Two helices on a strand face: mutations in a minibinder for an alginate export domain protein

The target is an alginate export domain-containing protein from an unclassified member of the Elusimicrobiota, and the chain shown may be only one domain of it. Proteins of this family are generally β-barrels of the bacterial outer membrane.

Target sequence: MKENRIVRTIAGAAVFAAVLAAGPAPAKADPRSYVWTYEYMTVREGRAELEYYSTTEVPDTAAPETSAWKHQVELEYGLTARTDIAMYQNFKQNNTPASKTFSYDGMKLRLRHRLAEKGELPVDTLLYAEYVRSTDLSAQGALEAKLVLAKDLGRLNLAYNQVAEFPLEKVSAAEHRFSAAAGWKFSEIFKAGLEATGDYKADAYHAGPTVHLRARDMKVWANLGYLAGLNGDSKDAQTRLIVGVPF

The site is mostly a face of neighbouring strands. The target's V73, L75, L79, M87, M107 and L109 make it oily, Y77, F91 and Y104 add aromatic rings, and Q89 offers a polar side chain. At one edge lie R133, which is positively charged, and the loop residues S134, T135 and L137.

The binder is a 70-residue minibinder that lays two helices across this face. In the starting design, helix 1 covers the Y104, M107 and R133 side, while helix 2 runs over V73, L75 and Y77.

Starting binder: NKFAKMSLKEKIKEFFKIQEKIFKKSASDDDDDDEDDEITSLFQQLFALQFEIIKSLANGDDEEEEEEEQ

Structure prediction before any mutation:
């Protein structure tokens, strides 16, 4: 059996990207708090950030060796004071007792725009759009849009995302989701909170804790979230790790 | 690297060319071992080019302006 050539490709690319991103990090940037829920933030104008995502879904926690993983490498850049862009490269990994597969899963291009400066509106509001293209080259891809509502109340952050995703060839087939979070900033290096997500069409809902850690030199941060399924149509567990390196 | 001398516009065009090659090779069910090395090289080029694009955006793409003036 030949080794999975995509695994070697991803490892090589990830190491190369990490080496290129190892430059000095910006001081003072406050990184993300959550793993599923977006908040009111864009990359600082003229700055960049590299992020790695590892997302795991376990349908049945009694059989955790059956799992689906998604890996994403994201590069972000601040275009203006309130607008940023990003590109993702996506990979999927499916594990069963009998088989383990790893393959390229496509790319995303993303735009985020903060409508105003923080605090100017009653609720901080950000618009998010992304184009998603899978490896199915016969399809035109999909558009995902998010309305992000958030508010800081001292150390407490509240965030809510209303999400719609639709294939470009059939806009009337839009699917709707939400994500919500509440988090507490304990220090400049530690935050913790709760997230909840829902997919209305799948009737799947998840909720659970999220933690954030940041290195004291501010060069790297990591977020870890674990969400449990809330009904029989939900997979039992979802876990996500995000590691970010601003530069 | 070979991308550093390109203008921003050329870097963006080259990026999408490499992206399309990755899509085409990923869509084929070819299990040829030689394609592992090619796919790895394409991703290495893609990520290197992404960082060069970021550098051009951060520095204002001075090389493109110099070429136009000459």
């Amino acid at each position: 059996m030949k080794e999975n050539r995509i695994v070697r490709t991803i490892a090589g690319a990830a190491v190369f990207a990490a080496v290129l991103a190892a430059g000095p990090a910006p001081a003072k940037a406050d990184p993300r708090s959550y793993v599923w829920t977006y908040e009111y933030m864009t990359v600082r104008e003229g700055r960049a950030e590299l992020e790695y995502y590892s997302t795991t879904e376990v349908p049945d926690t009694a059989a955790p060796e059956t799992s689906a993983w998604k890996h994403q490498v994201e590069l972000e850049y601040g275009l203006t004071a309130r607008t940023d862009i990003a590109m993702y490269q996506n990979f999927k990994q499916n594990n069963t007792p009998a088989s383990k597969t790893f393959s390229y899963d496509g790319m995303k291009l993303r735009l985020r725009h903060r409508l105003a400066e923080k605090g100017e509106l009653p609720v901080d509001t950000l618009l998010y759009a992304e184009y998603v293209r899978s490896t199915d080259l016969s399809a035109q891809g999909a558009l995902e849009a998010k309305l992000v509502l958030a508010k800081d109340l001292g150390r407490l952050n509240l965030a809510y995302n209303q999400v719609a995703e639709f294939p470009l060839e059939k806009v009337s087939a839009a699917e709707h989701r939400f994500s919500a979070a509440a988090g507490w900033k304990f220090s400049e290096i530690f935050k913790a909170g709760l997230e909840a997500t829902g997919d209305y069409k799948a009737d799947a809902y998840h909720a659970g804790p999220t933690v954030h850690l940041r290195a004291r030199d501010m060069k790297v941060w990591a977020n870890l979230g674990y969400l449990a399924g809330l009904n029989g149509d939900s997979k039992d567990a979802q876990t996500r790790l995000i590691v970010g390196v601003p530069f | 690297n070979k991308f550093a001398k390109m203008s921003l516009k050329e870097k963006i065009k080259e990026f999408f060319k490499i992206q399309e090659k990755i899509f085409k090779k990923s869509a084929s069910d070819d299990d040829d071992d030689d394609e592992d090395d090619e796919i790895t090289s394409l991703f290495q080029q893609l990520f290197a080019l992404q960082f060069e694009i970021i550098k051009s955006l951060a520095n204002g793409d001075d090389e493109e302006e110099e070429e136009e003036e000459q």

Every structure here, and every gain, loss or tie, is a computational estimate and not a measurement. Each mutant carries one mutation and is compared with the incumbent, the best design so far. A mutant predicted to be better becomes the new incumbent; otherwise the incumbent stays.

Problem: The incumbent is the starting design. Its Q50, on helix 2, makes only slight contact with the target's L75 and M87. Say what Q50→R does to the interaction with the target.

Solution: It is predicted to loosen it, so the incumbent stays. The model gives no reliable placement for the mutant, so there are no new contacts to read. A likely reason is that arginine brings a long, charged side chain to a spot lined by oily residues.

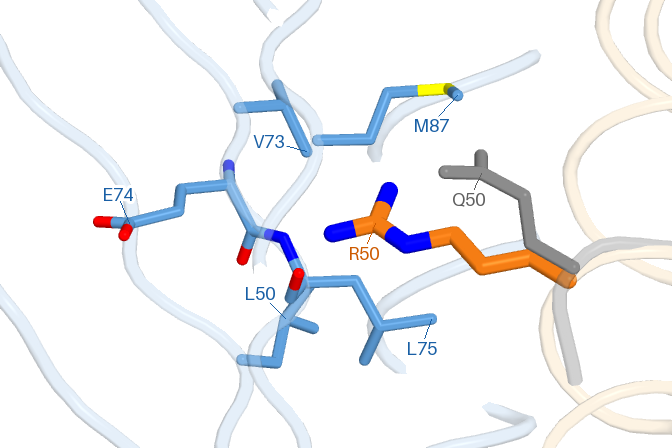
Q50→R laid onto the earlier design's pose, old side chain gray and new one orange, with the target's L50, V73, E74, L75 and M87 in blue. In every panel, a dashed line is a polar contact in that particular model; only those that persist from model to model count as bonds in the text.

Problem: On helix 1, I22 rests against the target's Y104. If we make I22→L, do we lose affinity?

Solution: No, the prediction is that we gain it, and this mutant becomes the incumbent. L22 still rests on Y104, but the whole pose shifts: binder Q50 now hydrogen-bonds to the target's Q89 and I54 reaches M87, while F23 lets go of L137. The two side chains are equally oily and equal in size, so the difference probably lies in their shape.

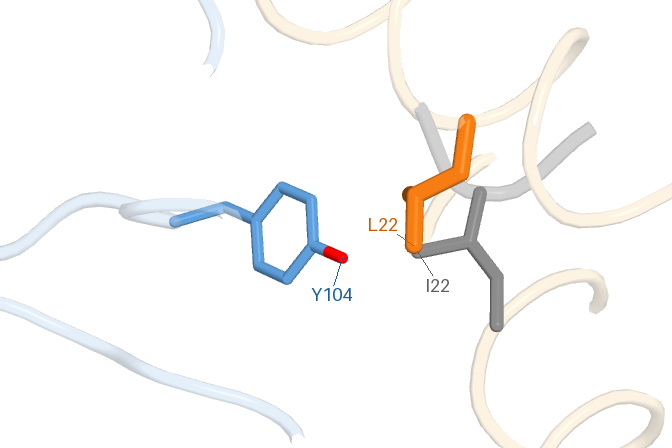
I22→L beside the target's Y104.

Problem: Binder Q19, on helix 1, hydrogen-bonds to the target's Q89 and Y104 and lies against M107. If you tried Q19→N in the binder, what outcome for binding would you anticipate?

Solution: Essentially no change is predicted, and the incumbent stays. N19 keeps only the hydrogen bond to Y104, and binder F23 loses S134 and T135. Asparagine has the same amide group on a shorter side chain, which may explain the reduced reach. Why the losses carry no predicted cost is not clear from the contacts.

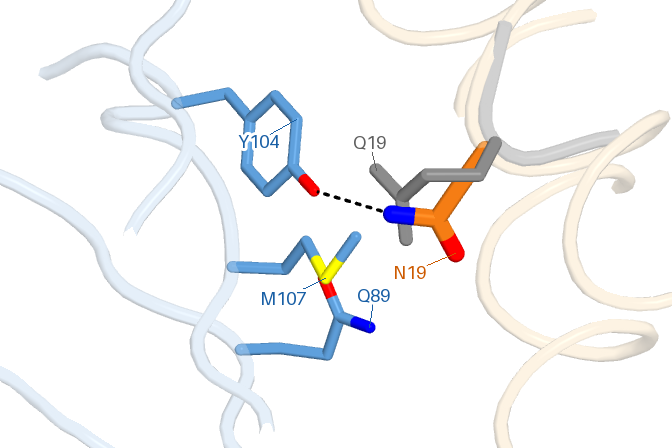
Q19→N with the target's Q89, Y104 and M107.

Problem: I54, on helix 2, sits against the target's L75, Y77 and M87. My supervisor asked me to check this, so I would be grateful for your help: is the I54→L version a better binder than the incumbent?

Solution: No, it is predicted to be a much poorer one, and the incumbent stays. The mutant has no trustworthy modelled pose. Leucine is as oily and as large as isoleucine, so the shape of the side chain seems to matter here.

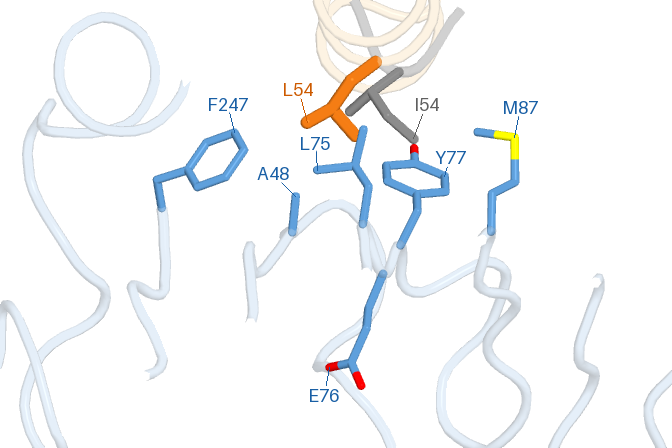
I54→L with the target's A48, L75, E76, Y77, M87 and F247.

Problem: L46, on helix 2, leans on the target's Q89. We are trying to decide which designs to keep, so may I ask whether the L46→A mutant should bind the target worse than the incumbent?

Solution: No, it is expected to bind better, and it becomes the incumbent. A46 has only faint contact with Q89. Around it, binder F15 gains M107, F43 trades Y104 for Q89, and F47 gives up Q89. Perhaps an oily leucine gains little beside a polar glutamine, and a smaller residue lets its neighbours resettle.

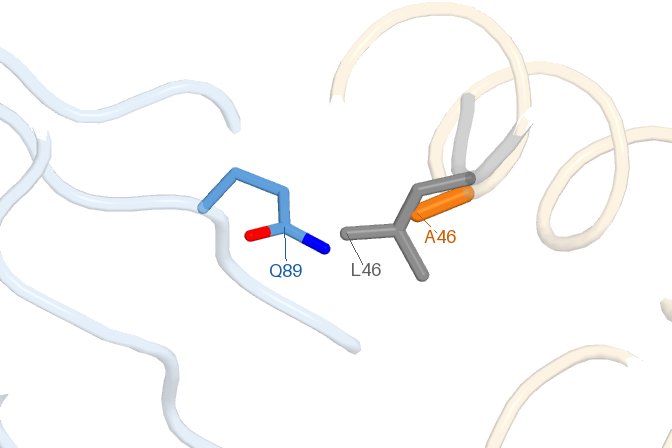
L46→A beside the target's Q89.

Problem: Q19→N returns, now on the new incumbent, where Q19 again hydrogen-bonds to the target's Q89 and Y104 and touches M107. Say what the mutation does to the interaction with the target.

Solution: This time it is predicted to loosen it greatly, and the incumbent stays. Yet N19 keeps all three contacts. Elsewhere, binder F23 swaps M107 for L137 and I53 gains M87. These contacts do not explain the drop; what they do show is that one mutation can be judged differently on different backgrounds.

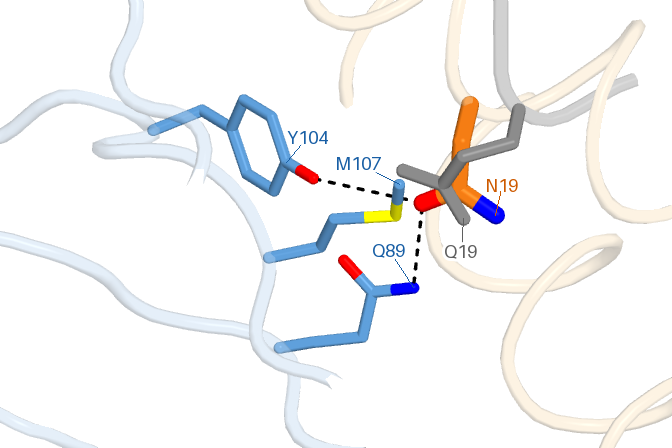
Q19→N on the newer background, with the target's Q89, Y104 and M107.

Problem: L22, on helix 1, rests on the target's Y104. If we make L22→F, do we lose affinity?

Solution: Yes, predicted affinity falls a long way, and the incumbent stays. No dependable pose comes out of the model. Phenylalanine could in principle stack on a tyrosine, but it is bulkier than leucine, and there may be no room for it.

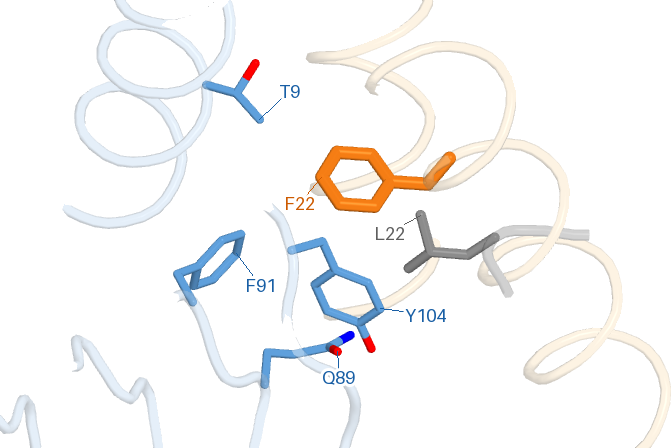
L22→F with the target's T9, Q89, F91 and Y104.

Problem: F51, on helix 2, nestles among the target's F16, L20, L75 and F247. If you tried F51→V in the binder, what outcome for binding would you anticipate?

Solution: A steep predicted decline, so the incumbent stays. V51 keeps only a slight touch on L75, and farther along the helix L57 loses L79 and A58 loses Y77. Valine is much smaller than phenylalanine and probably leaves oily surface uncovered.

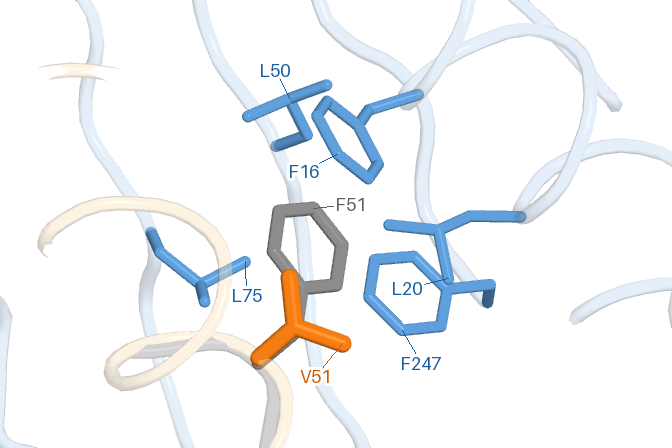
F51→V with the target's F16, L20, L50, L75 and F247.

Problem: L57, on helix 2, packs against the target's Y77 and L79, and its backbone hydrogen-bonds to Y77. My supervisor has another one to check: is the L57→E version a better binder than the incumbent?

Solution: No, the prediction makes it far poorer, and the incumbent stays. The mutant's pose cannot be modelled with confidence. Glutamate puts a negative charge where an oily side chain was covering oily and aromatic surface, which is a likely cause.

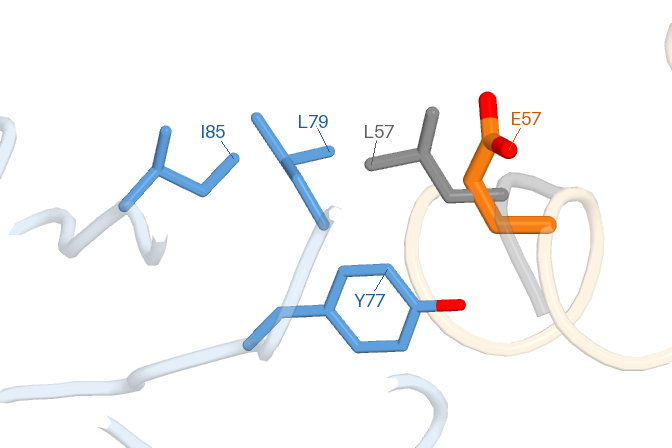
L57→E laid onto the earlier design's pose, with the target's Y77, L79 and I85.

Problem: F23, on helix 1, spreads over the target's Y104, G106, M107, R133 and S134. We are still choosing designs to keep: should the F23→I mutant bind worse than the incumbent?

Solution: No, it is predicted to bind better, and it becomes the incumbent. I23 touches only R133 and T135. Binder A27 gains T135, but D36 loses a salt bridge with the target's R5, and F51 loses the target's F16 and L20. With fewer contacts overall, the list does not explain the gain; a smaller side chain may simply fit this edge with less crowding.

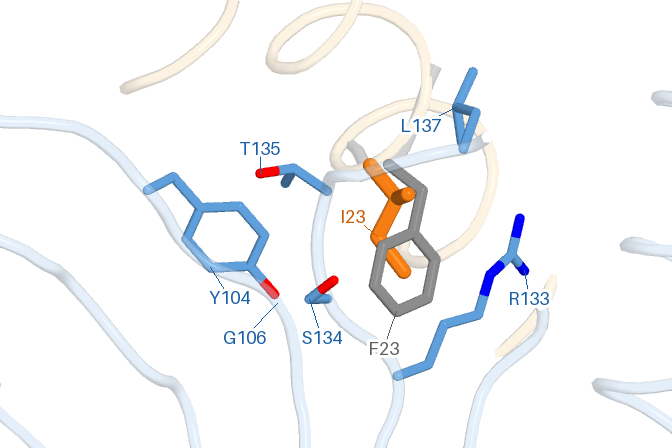
F23→I, the old binder laid onto the new pose, with the target's Y104, G106, R133, S134, T135 and L137.

Problem: F43, on helix 2, packs on the target's Q89 and F91. Say what F43→L does to the interaction with the target.

Solution: Nothing notable; the interaction is predicted to hold, and the incumbent stays. L43 keeps both contacts and adds Y104, while binder F47 picks up Q89. Both side chains are oily, and that may be all this spot asks for.

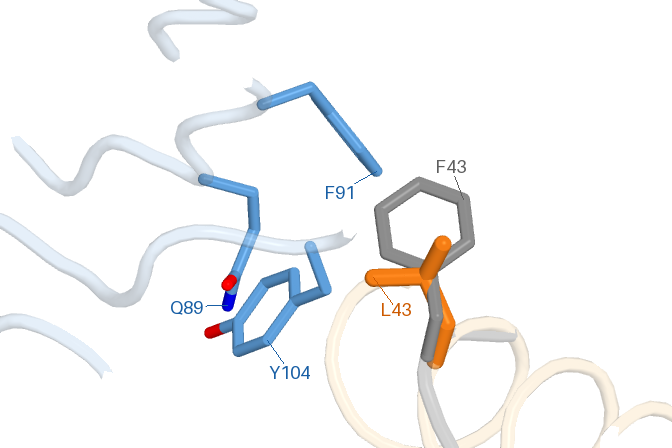
F43→L with the target's Q89, F91 and Y104.

Problem: A58, near the end of helix 2, packs on the target's Y77. If we make A58→P, do we lose affinity?

Solution: No, affinity is predicted to be kept, and the incumbent stays. The backbone of P58 hydrogen-bonds to Y77, while binder I54 loses M87. Proline often disturbs a helix, but so close to the helix end it may do little harm.

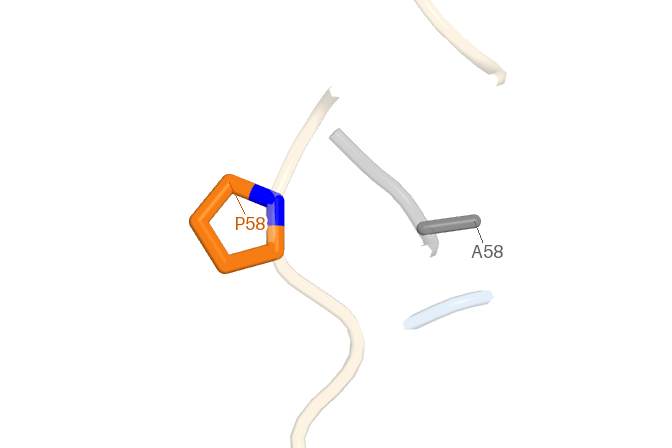
A58→P, the old binder laid onto the new pose, with no target residue close enough to be drawn.

Problem: A27, on helix 1, touches the target's T135 and L137. If you tried A27→S in the binder, what outcome for binding would you anticipate?

Solution: Practically no change is predicted, and the incumbent stays. S27 keeps both contacts, and binder F51 regains the target's F16 and L20. Serine is nearly as small as alanine, so it probably fits the same space.

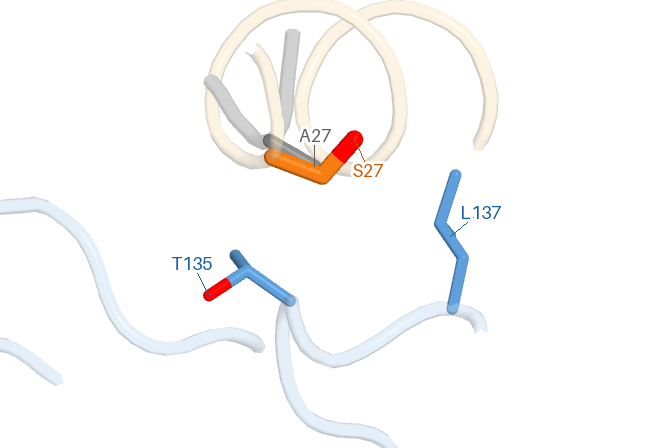
A27→S, the old binder laid onto the new pose, with the target's T135 and L137.

Problem: E20, on helix 1, forms a salt bridge with the target's R133. One more check for my supervisor: is the E20→D version a better binder than the incumbent?

Solution: No, the two are predicted to be on par, and the incumbent stays. D20 forms the same salt bridge. Aspartate is shorter but carries the same negative charge, which is likely what R133 needs.

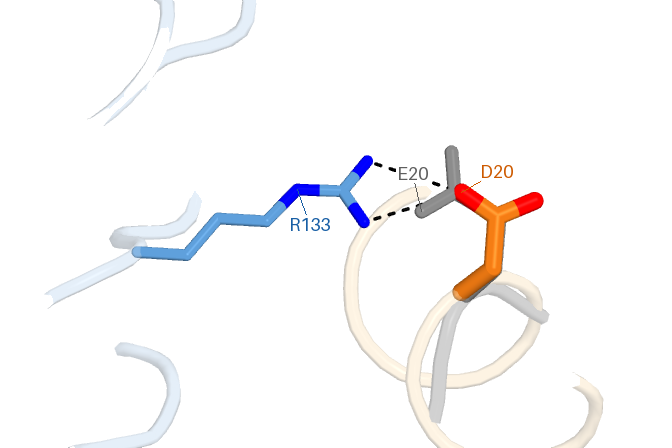
E20→D, the old binder laid onto the new pose, with the target's R133.

Problem: L57, on helix 2, now packs on the target's Y77 and L79. Again deciding what to keep, should we expect the L57→F mutant to bind worse than the incumbent?

Solution: No, about the same is predicted, and the incumbent stays. F57 keeps both contacts and adds I85, and binder F51 regains the target's F16 and L20. A larger oily side chain seems to be tolerated here, though the extra contacts bring no predicted gain.

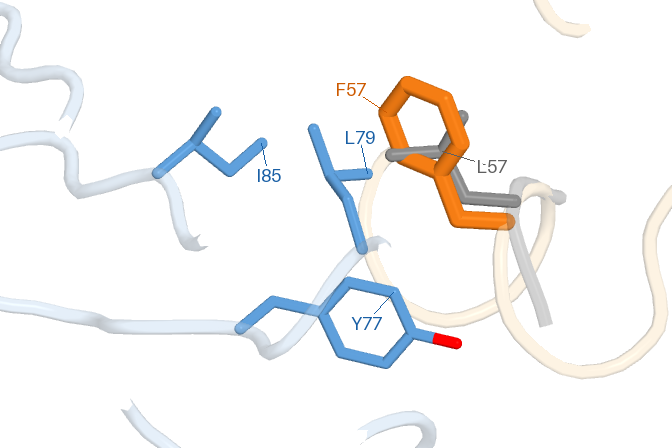
L57→F, the old binder laid onto the new pose, with the target's Y77, L79 and I85.

Problem: L22, on helix 1, still rests on the target's Y104. Say what L22→I, a return to the starting residue, does to the interaction with the target.

Solution: It is predicted to loosen it severely, and the incumbent stays. I22 still touches Y104, but binder Q50 loses its hydrogen bond to the backbone of M87, A27 loses T135, and F43 trades Q89 for Y104 as F47 gains Q89. As before, the side chain's shape is the likely difference, perhaps acting through the pose.

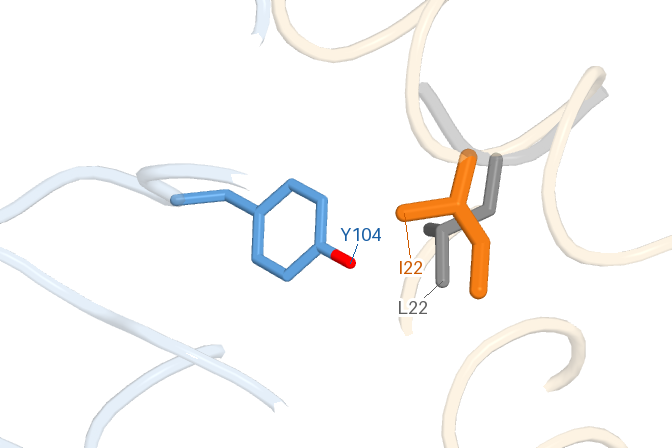
L22→I, the old binder laid onto the new pose, with the target's Y104.

Problem: F16, on helix 1, packs on the target's M107 and L109. If we make F16→Y, do we lose affinity?

Solution: Yes, a large fall is predicted, and the incumbent stays. The model offers no reliable pose. Tyrosine adds a polar hydroxyl to the ring, which probably sits badly against two oily residues.

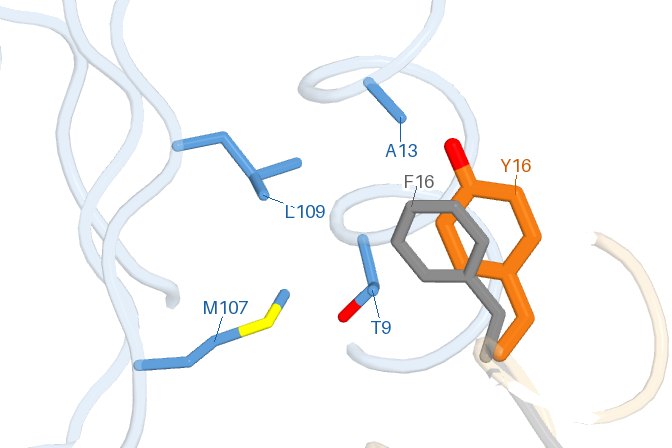
F16→Y laid onto the earlier design's pose, with the target's T9, A13, M107 and L109.

The last incumbent is therefore the best design overall: the start plus I22→L, L46→A and F23→I. It is predicted to bind far better than the start, and its modelled interface is a confident one.

Final binder: NKFAKMSLKEKIKEFFKIQEKLIKKSASDDDDDDEDDEITSLFQQAFALQFEIIKSLANGDDEEEEEEEQ

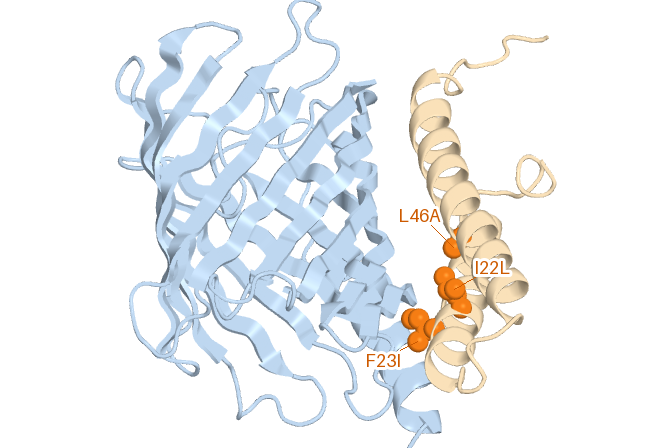
The whole final complex, target pale blue and binder pale orange, with the side chains that differ from the start as orange spheres.

What does this target want from a binder? The predictions favor an oily core on both helices. On helix 1, keep phenylalanine at 16, over M107 and L109, and leucine at 22, against Y104, where both isoleucine and phenylalanine fare far worse. On helix 2, keep phenylalanine at 51, near L75, and isoleucine at 54, over L75, Y77 and M87. Position 57 accepts leucine or phenylalanine but not glutamate, and position 43 accepts phenylalanine or leucine.

Bigger is not always better: alanine at 46 and isoleucine at 23 are both predicted to improve on larger side chains. Polar groups pay where they have a partner. An acid at 20, glutamate or aspartate, answers R133. Glutamine at 50 is preferred to arginine, though that was tried only on the start. Glutamine at 19 is the safer choice, since asparagine looks neutral on one background and much worse on another. Small changes at 27 and 58 make little predicted difference.

Above all, avoid placing charge or an extra hydroxyl against the oily strands, and avoid assuming that similar side chains are interchangeable, or that a longer list of contacts means a better binder.